Side-chain substitutions in a minibinder for lumazine synthase

The target was 6,7-dimethyl-8-ribityllumazine synthase from Bacteroidota.

Target sequence: MAGKLPSARNKSISISLSSKEKIGIVVSDWNDEITSSLVSAARKVLELSNLQKNLIIVHVPGAFELPFAASLLCKKKNIKGVICLGCVIKGQTKHDDYINNTIANAFSQLAIDYSKPVIFGVLTTNNIKQARERSGGKLGNKGEETAIALLKMLQIQELISNI

Starting minibinder sequence: DDDDRRRRNGRLSVPEFIFRAMIAFFQELLASGRRLSQDEYRRGFRDYFRRAARENGYRFTEEEIDDIAYFVSQ

Co-folded model of the target and the binder:
């Protein structure tokens, strides 16, 4: 059963961070048409929550380096959560299932190990057209979704801390 | 799935082996200070992974190695 947020109707729920507290965005460099759009959308969400000065953006080569950088960020006490943004175009590959679960498991383990939100925002699509549809096209923007998820998890964490 | 069936006692599953190889390769690049294009990264990882797989008793076809290298360079 999914948990309930205190208020989901009309008001965004604000998160207040001190000037020293940061949110990490790790973004892959390759497929940058897509990943740049993901970052832009995530930043807009966080800026609407007045967190623009609390962001640290880290670049890695590809999507498979995201867990490594996320791990390094999670070790720092001032990092309150991490958003990982990437794009994997499968193309004609036939042996990608070896790898897809490994990335997802790594992100889940990081959140557990550090008790911090680590939000997985990696598009895996057959082709670039599908990735465009989910990075600002007709199917929305995965970057926006991940930033919203991060904010909700930070709020949940704050609520639990006050029990 | 096929990756779970290849797991043996005392040896990493295929997905775990691939992930460890990705991290090791990336860590070597960081230490070297080299910056690789996407294609250079794919070719370098392919050669590295083929060797690492052989040295650790994992068998992959060349098509599988090519697919893995392509996928991890995304």
């Amino acid at each position: 059963m999914a948990g309930k947020l205190p208020s989901a109707r009309n008001k965004s729920i604000s998160i207040s961070l001190s000037s020293k507290e940061k949110i990490g965005i790790v973004v892959s460099d390759w497929n940058d048409e897509i990943t740049s759009s993901l970052v832009s959308a995530a930043r807009k969400v966080l800026e609407l929550s007045n967190l623009q000065k609390n962001l640290i953006i880290v670049h890695v080569p590809g999507a498979f380096e995201l867990p490594f950088a996320a791990s390094l960020l999670c070790k720092k006490k001032n990092i309150k959560g991490v958003i990982c943004l990437g794009c994997v175009i499968k193309g004609q590959t036939k042996h990608d299932d070896y790898i897809n679960n490994t990335i997802a498991n790594a992100f889940s383990q990081l959140a557990i190990d550090y008790s911090k939100p680590v939000i997985f925002g990696v598009l895996t699509t057959n082709n670039i057209k599908q990735a465009r549809e989910r990075s600002g096209g007709k199917l929305g923007n995965k970057g926006e979704e991940t930033a919203i998820a991060l904010l909700k998890m930070l709020q949940i964490q704050e609520l639990i801390s006050n029990i | 799935d096929d990756d779970d069936r290849r797991r043996r006692n005392g040896r990493l599953s295929v997905p775990e082996f691939i992930f460890r190889a990705m991290i090791a390769f990336f860590q070597e690049l960081l230490a070297s200070g080299r910056r690789l294009s996407q294609d250079e990264y794919r070719r370098g990882f392919r050669d590295y992974f083929r060797r690492a797989a052989r040295e650790n008793g994992y068998r992959f076809t060349e098509e599988e190695i090519d697919d893995i290298a392509y996928f991890v360079s995304q």

Structures and binding effects alike were evaluated by computation rather than measured.

The first variant changed binder Val14 to Leu and Gln74 to Ile, and its predicted affinity was far lower than that of the starting design. Val14 had rested against target Tyr98, while Gln74 had touched target Val88 and hydrogen-bonded to Asn31 and the Ile89 backbone. An isoleucine side chain cannot form hydrogen bonds, which may have mattered, but the variant could not be placed reliably on the target.

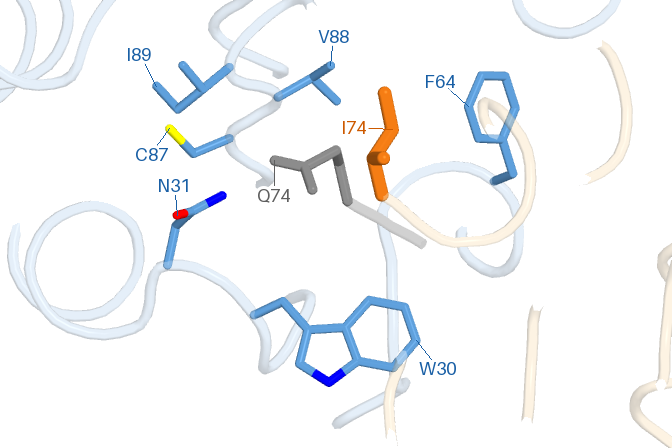
Binder Gln74 to Ile near target Asn31, Val88 and Ile89, with the old side chain gray, the new one orange and target residues blue. Here and below, any dashes link polar atoms that lie close in one sampled model; the text follows the consensus of the predictions, so the two can differ.

When Phe71 to Leu was introduced into the starting binder, predicted binding improved. The ring, on helix 4, had met target Phe64, Val88, Lys90, Asp96 and Ile99. Leucine gave up the first two and added Thr93, suggesting that a smaller nonpolar group fitted this site more comfortably. This variant became the current lead.

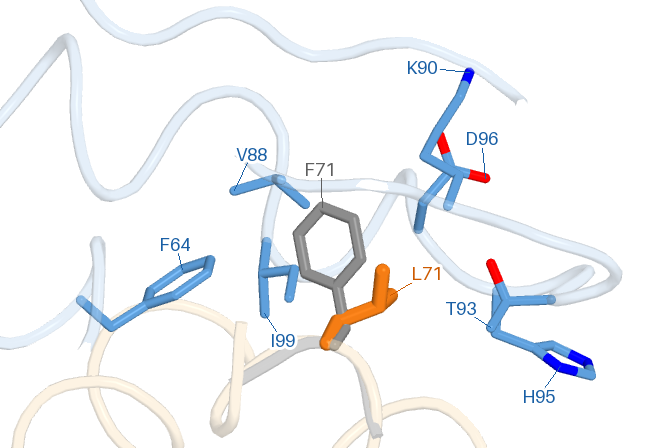
Binder Phe71 to Leu among target Phe64, Val88, Lys90, Thr93, Asp96 and Ile99.

With binder Phe19 to Tyr and Ile68 to Lys, modelled binding worsened. Tyrosine kept target Pro67 and Thr102 but lost Ala106, and lysine lay against target Tyr98 and Ile99. Binder Glu63 and Glu64 lost contact with target His95, and Glu64 its hydrogen bond to Tyr98. A charge beside nonpolar surface may have unsettled helix 4, although the substitutions were not separated.

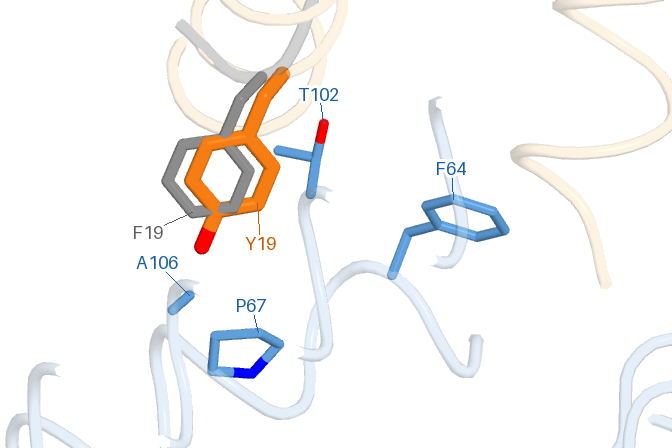
Binder Phe19 to Tyr beside target Phe64, Pro67, Thr102 and Ala106.

For binder Gln38 to Arg with Val72 to Ala, the computed binding outlook was positive. Arginine, on helix 3, preserved the contact with target Trp30 and added a hydrogen bond to Asn31, plausibly through its longer reach. Binder position 72 only grazed the target before and after. Although binder Tyr41 lost its hydrogen bond to target Glu65, and Leu71 its contact with target Lys90, both substitutions passed into the current lead.

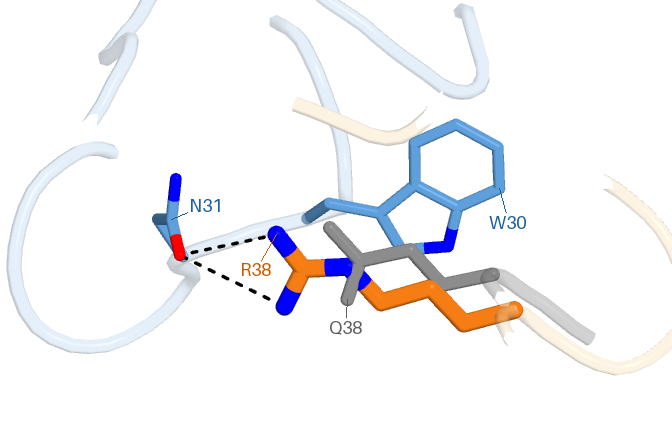
Binder Gln38 to Arg beside target Trp30 and Asn31.

Binder Val14 to Tyr and Phe26 to Met were evaluated together and hurt predicted binding. On helix 2, Tyr14 found no lasting partner where valine had met target Tyr98. Methionine retained target Pro61, Glu65 and Phe68, but a flexible chain may cover them less well than a flat ring. Either change could have been responsible.

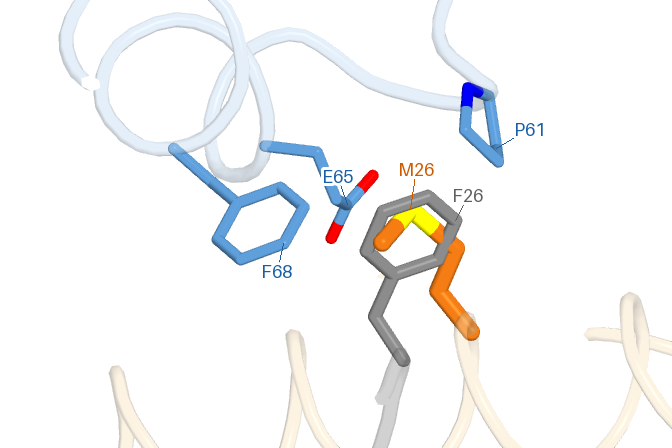
Binder Phe26 to Met beside target Pro61, Glu65 and Phe68.

The binder variant Arg38 to Val was predicted to bind far worse than the current lead. Valine still touched target Trp30, but the hydrogen bond to Asn31 disappeared, as did a backbone hydrogen bond between binder Gln74 and target Ala63. This lone substitution suggested that nonpolar contact with the tryptophan could not replace arginine's length and polar tip.

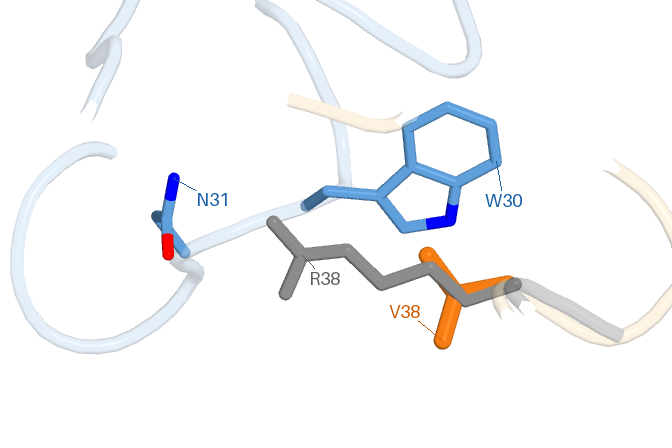
Binder Arg38 to Val beside target Trp30 and Asn31.

The variant with binder Tyr41 to Ile had a far lower predicted affinity. In the current lead, tyrosine spanned target Trp30 and Pro61. A shorter, branched side chain probably could not bridge them, though no dependable bound structure emerged to show this.

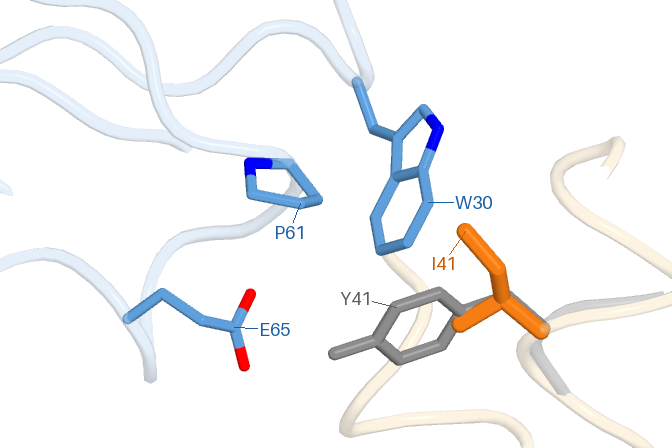
Binder Tyr41 to Ile, overlaid on the earlier design's pose, with target Trp30, Pro61 and Glu65.

When Arg38 to Phe and Leu71 to Ile were introduced into the current lead, modelled binding was greatly weakened, and the binder's placement became uncertain. Phenylalanine could not supply the hydrogen bond to target Asn31. Isoleucine branches closer to the backbone than leucine and may also have fitted poorly against target Thr93, Asp96 and Ile99.

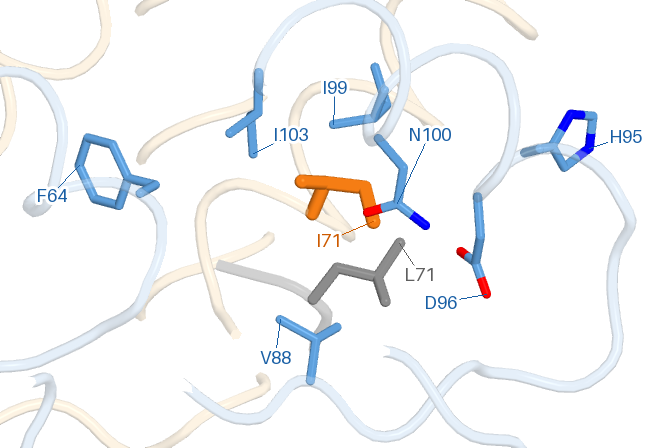
Binder Leu71 to Ile among target Phe64, Val88, Asp96 and Ile99.

Predicted binding with binder Phe19 to Leu and Arg38 to Gln worsened sharply. Phe19 had covered target Phe64, Pro67, Thr102 and Ala106, whereas leucine reached only Phe64. Glutamine kept target Trp30 but lost Asn31, and binder Ile18, Glu64 and Ile68 each lost an interaction with target Tyr98. New contacts from binder Pro15 and Leu71 apparently did not offset such widespread losses.

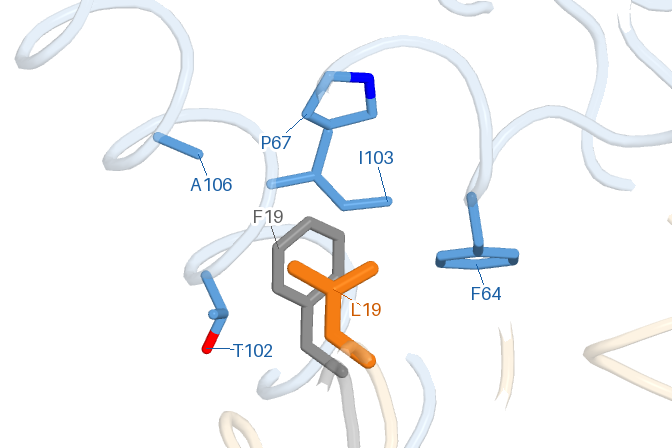
Binder Phe19 to Leu beside target Phe64, Pro67, Thr102 and Ala106.

For binder Phe19 to Asn with Gln27 to Arg, the expected effect on binding was negative. Arginine touched target Phe68 as glutamine had, but asparagine retained only target Thr102. Binder Pro15 traded target Tyr98 for a backbone hydrogen bond to Thr102, and binder Tyr41 regained its bond to target Glu65. Uncovering a largely nonpolar patch probably cost more than these bonds returned.

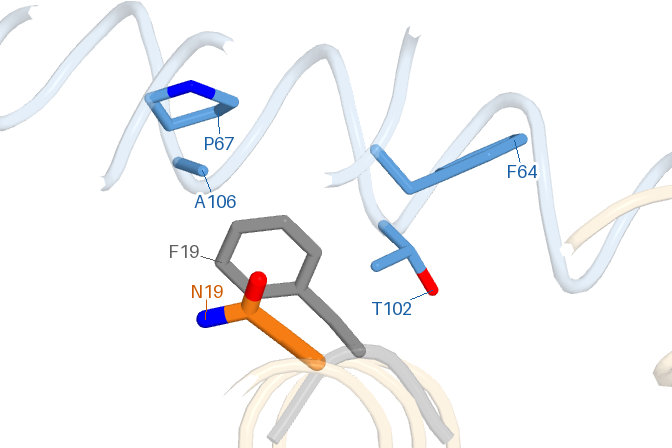
Binder Phe19 to Asn beside target Phe64, Pro67, Thr102 and Ala106.

Binder Phe19 to Tyr was evaluated with Leu71 to Met, and the pair neither helped nor hurt predicted binding. Tyrosine lost target Pro67 and Ala106 but hydrogen-bonded to the Phe64 backbone. Methionine exchanged target Thr93 for Phe64 and Val88 while keeping Asp96 and Ile99. These conservative changes may have been harmless or may have offset each other, and neither was retained.

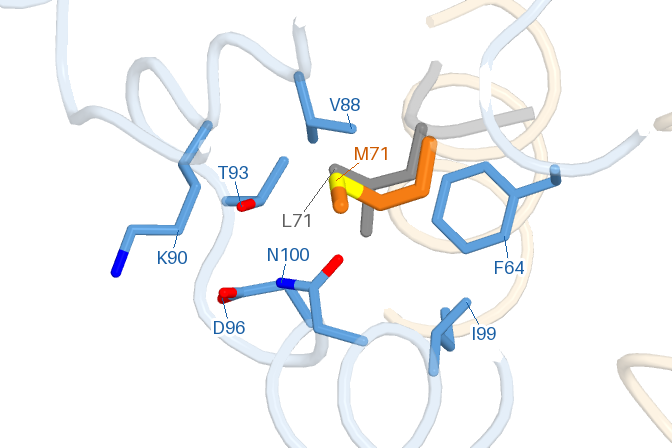
Binder Leu71 to Met among target Phe64, Val88, Thr93, Asp96 and Ile99.

The variant with binder Phe19 to Asp and Tyr41 to Glu looked far worse than the current lead in the predictions, which gave no trustworthy complex. Both rings had covered mostly nonpolar target surface, including Pro67 and Ala106 for one and Trp30 and Pro61 for the other. Carboxylates are costly to remove from water and probably suited neither site.

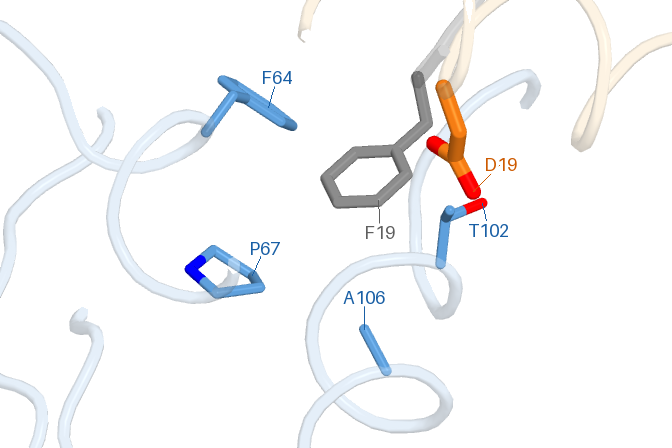
Binder Phe19 to Asp, overlaid on the earlier design's pose, with target Phe64, Pro67, Thr102 and Ala106.

The variant with binder Val14 to Asn and Ile23 to Thr had a higher predicted affinity and became the current lead. Asparagine maintained the contact with target Tyr98, while threonine only brushed target Phe68, against which isoleucine had packed. Binder Tyr41 recovered its hydrogen bond to target Glu65, but that bond had not tracked earlier outcomes, so the contacts did not clearly explain the gain.

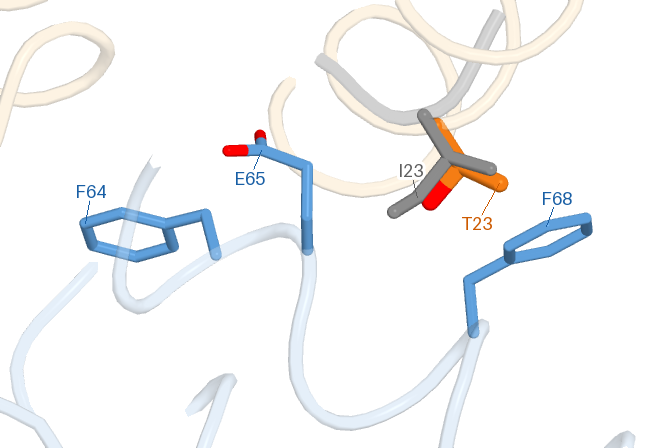
Binder Ile23 to Thr beside target Phe64, Glu65 and Phe68.

When Glu63 to Gln and Asp67 to Tyr were introduced into the current lead, predicted binding was essentially unchanged. Aspartate had hydrogen-bonded to target His95 and the backbone of Lys94 and His95. Tyrosine instead bonded to the target's Lys90 backbone and lay against Thr93 and Ile99. This may have balanced the contacts that binder residues 63, 64 and 30 lost with target His95, Tyr98 and Phe68, respectively. The pair was not kept.

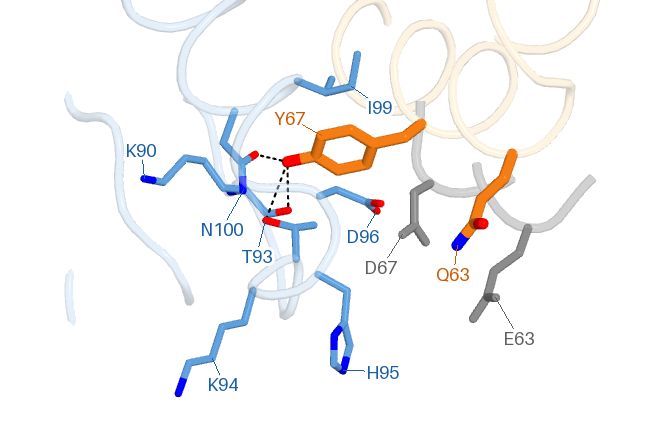
Binder Asp67 to Tyr and Glu63 to Gln near target Lys90, Thr93, Lys94, His95 and Ile99.

With binder Met22 to Leu, computed binding worsened. Both side chains touched target Phe64, but binder Phe60 and Glu64 no longer packed against target Tyr98, nor binder Glu63 against target His95. Replacing a flexible, unbranched chain with a branched one may have altered how the binder sat.

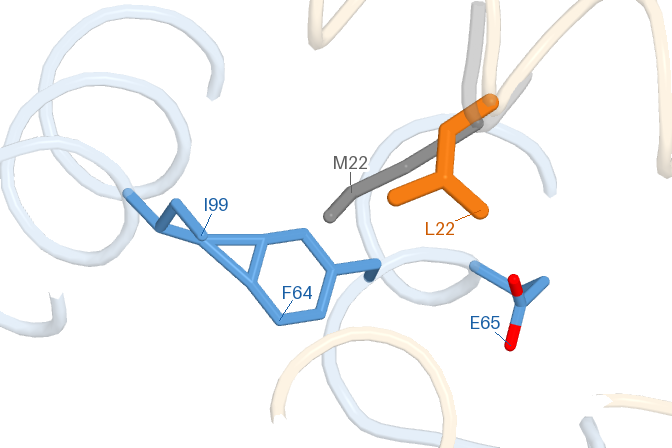
Binder Met22 to Leu beside target Phe64, Glu65 and Ile99.

For binder Arg38 to Ile with Phe60 to Asp, the modelled binding outlook was strongly negative. Isoleucine, like valine earlier, kept target Trp30 without bonding to Asn31. Aspartate, in a binder loop, gave up the ring's contact with target Tyr98. Binder Glu64 also lost Tyr98, and Glu63 lost target His95, which binder Leu71 now touched. Both substitutions could have contributed.

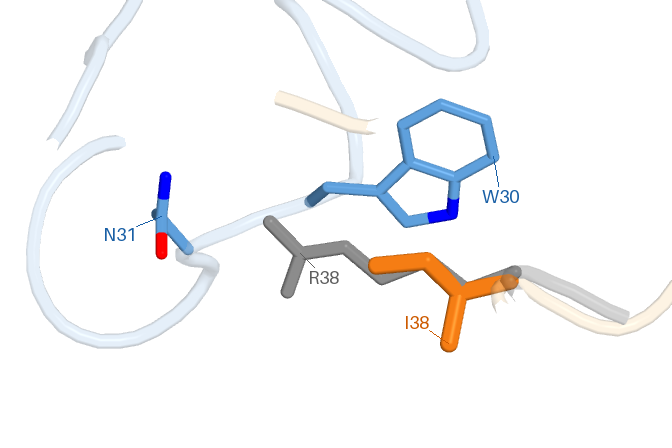
Binder Arg38 to Ile beside target Trp30 and Asn31.

Binder Ser73 to Val was evaluated alone and neither helped nor hurt predicted binding. Valine settled against target Trp30, which serine had only skimmed, while binder Tyr41 lost its hydrogen bond to target Glu65. The added nonpolar contact apparently brought no net benefit, and serine stayed.

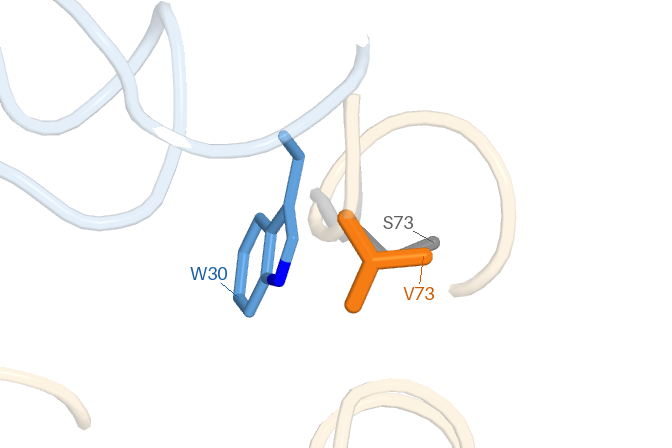
Binder Ser73 to Val beside target Trp30.

The variant with binder Phe26 to Leu and Tyr70 to Asp was expected to bind far worse than the current lead, and its position on the target was unresolved. Phe26 had covered target Pro61, Glu65 and Phe68. Tyr70 had lain along target Lys90 and Thr93 and hydrogen-bonded to the Ile89 backbone. The shorter replacements may have failed to span these sites.

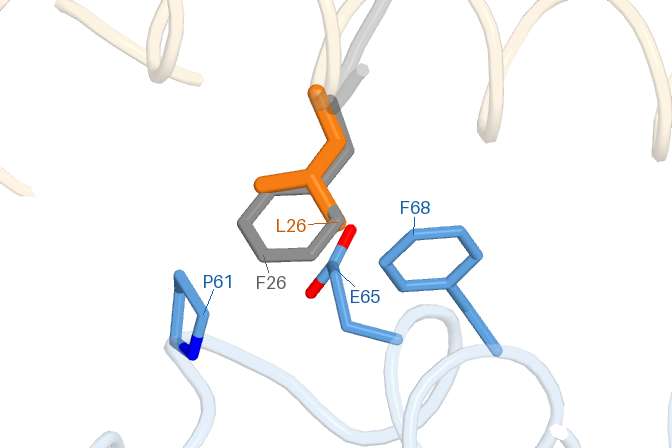
Binder Phe26 to Leu beside target Pro61, Glu65 and Phe68.

The variant with binder Phe26 to Asp and Ser73 to Phe had a far lower predicted affinity. Aspartate would have put a negative charge near target Glu65, and phenylalanine might have crowded target Trp30. Without a reliable bound structure, both explanations remained conjecture.

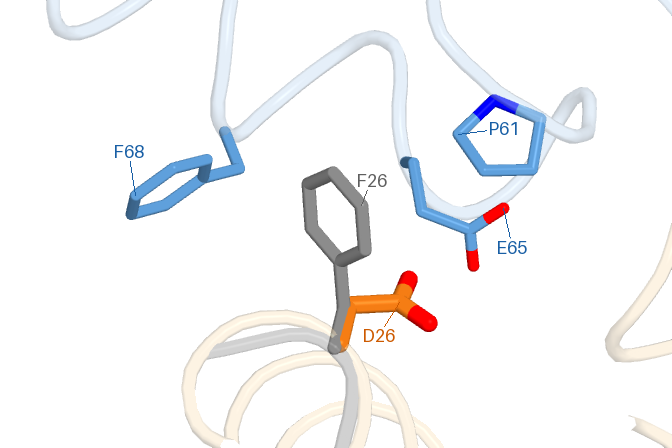
Binder Phe26 to Asp, overlaid on the earlier design's pose, with target Pro61, Glu65 and Phe68.

The best design overall carried Val14 to Asn, Ile23 to Thr, Gln38 to Arg, Phe71 to Leu and Val72 to Ala. It was predicted to bind far better than the starting design, with a confidently modelled interface.

Final minibinder sequence: DDDDRRRRNGRLSNPEFIFRAMTAFFQELLASGRRLSRDEYRRGFRDYFRRAARENGYRFTEEEIDDIAYLASQ

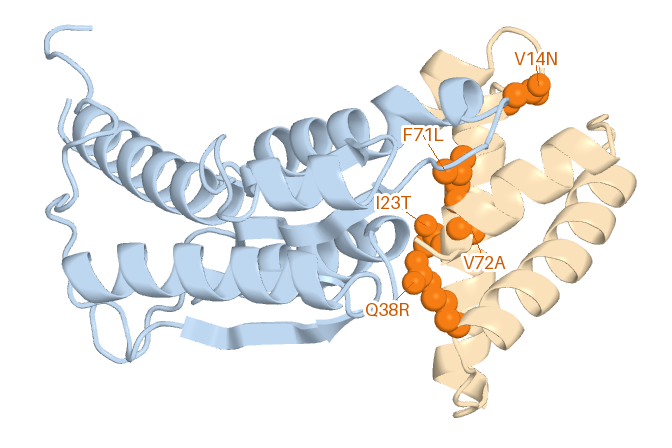
The whole final complex, with the target pale blue, the binder pale orange and side chains that differ from the start as orange spheres.

Against this target, the predictions favored aromatic packing combined with well-placed hydrogen bonds. Single substitutions gave the clearest evidence, supporting binder Arg38 for reaching both target Trp30 and Asn31, Tyr41 across target Trp30 and Pro61, unbranched Met22 against target Phe64, and leucine over phenylalanine at position 71, beside target Ile99. Paired substitutions suggested, less firmly, keeping rings at binder position 19, over target Pro67, Thr102 and Ala106, and at position 26, over target Pro61 and Phe68.

The favored design also surrounded target Tyr98 with binder Asn14, Pro15, Ile18, Phe60, Glu64 and Ile68, and used binder Asp67, Tyr70 and Gln74 to hydrogen-bond to the target's backbone. Small polar residues were accommodated at binder positions 14 and 23, and positions 63, 67 and 73 showed some tolerance. The predictions disfavored variants that put nonpolar residues at binder position 38, enlarged position 14, or replaced the rings at 19, 26, 41, 60 and 70 with smaller or acidic side chains, although most of those changes were tried only in pairs.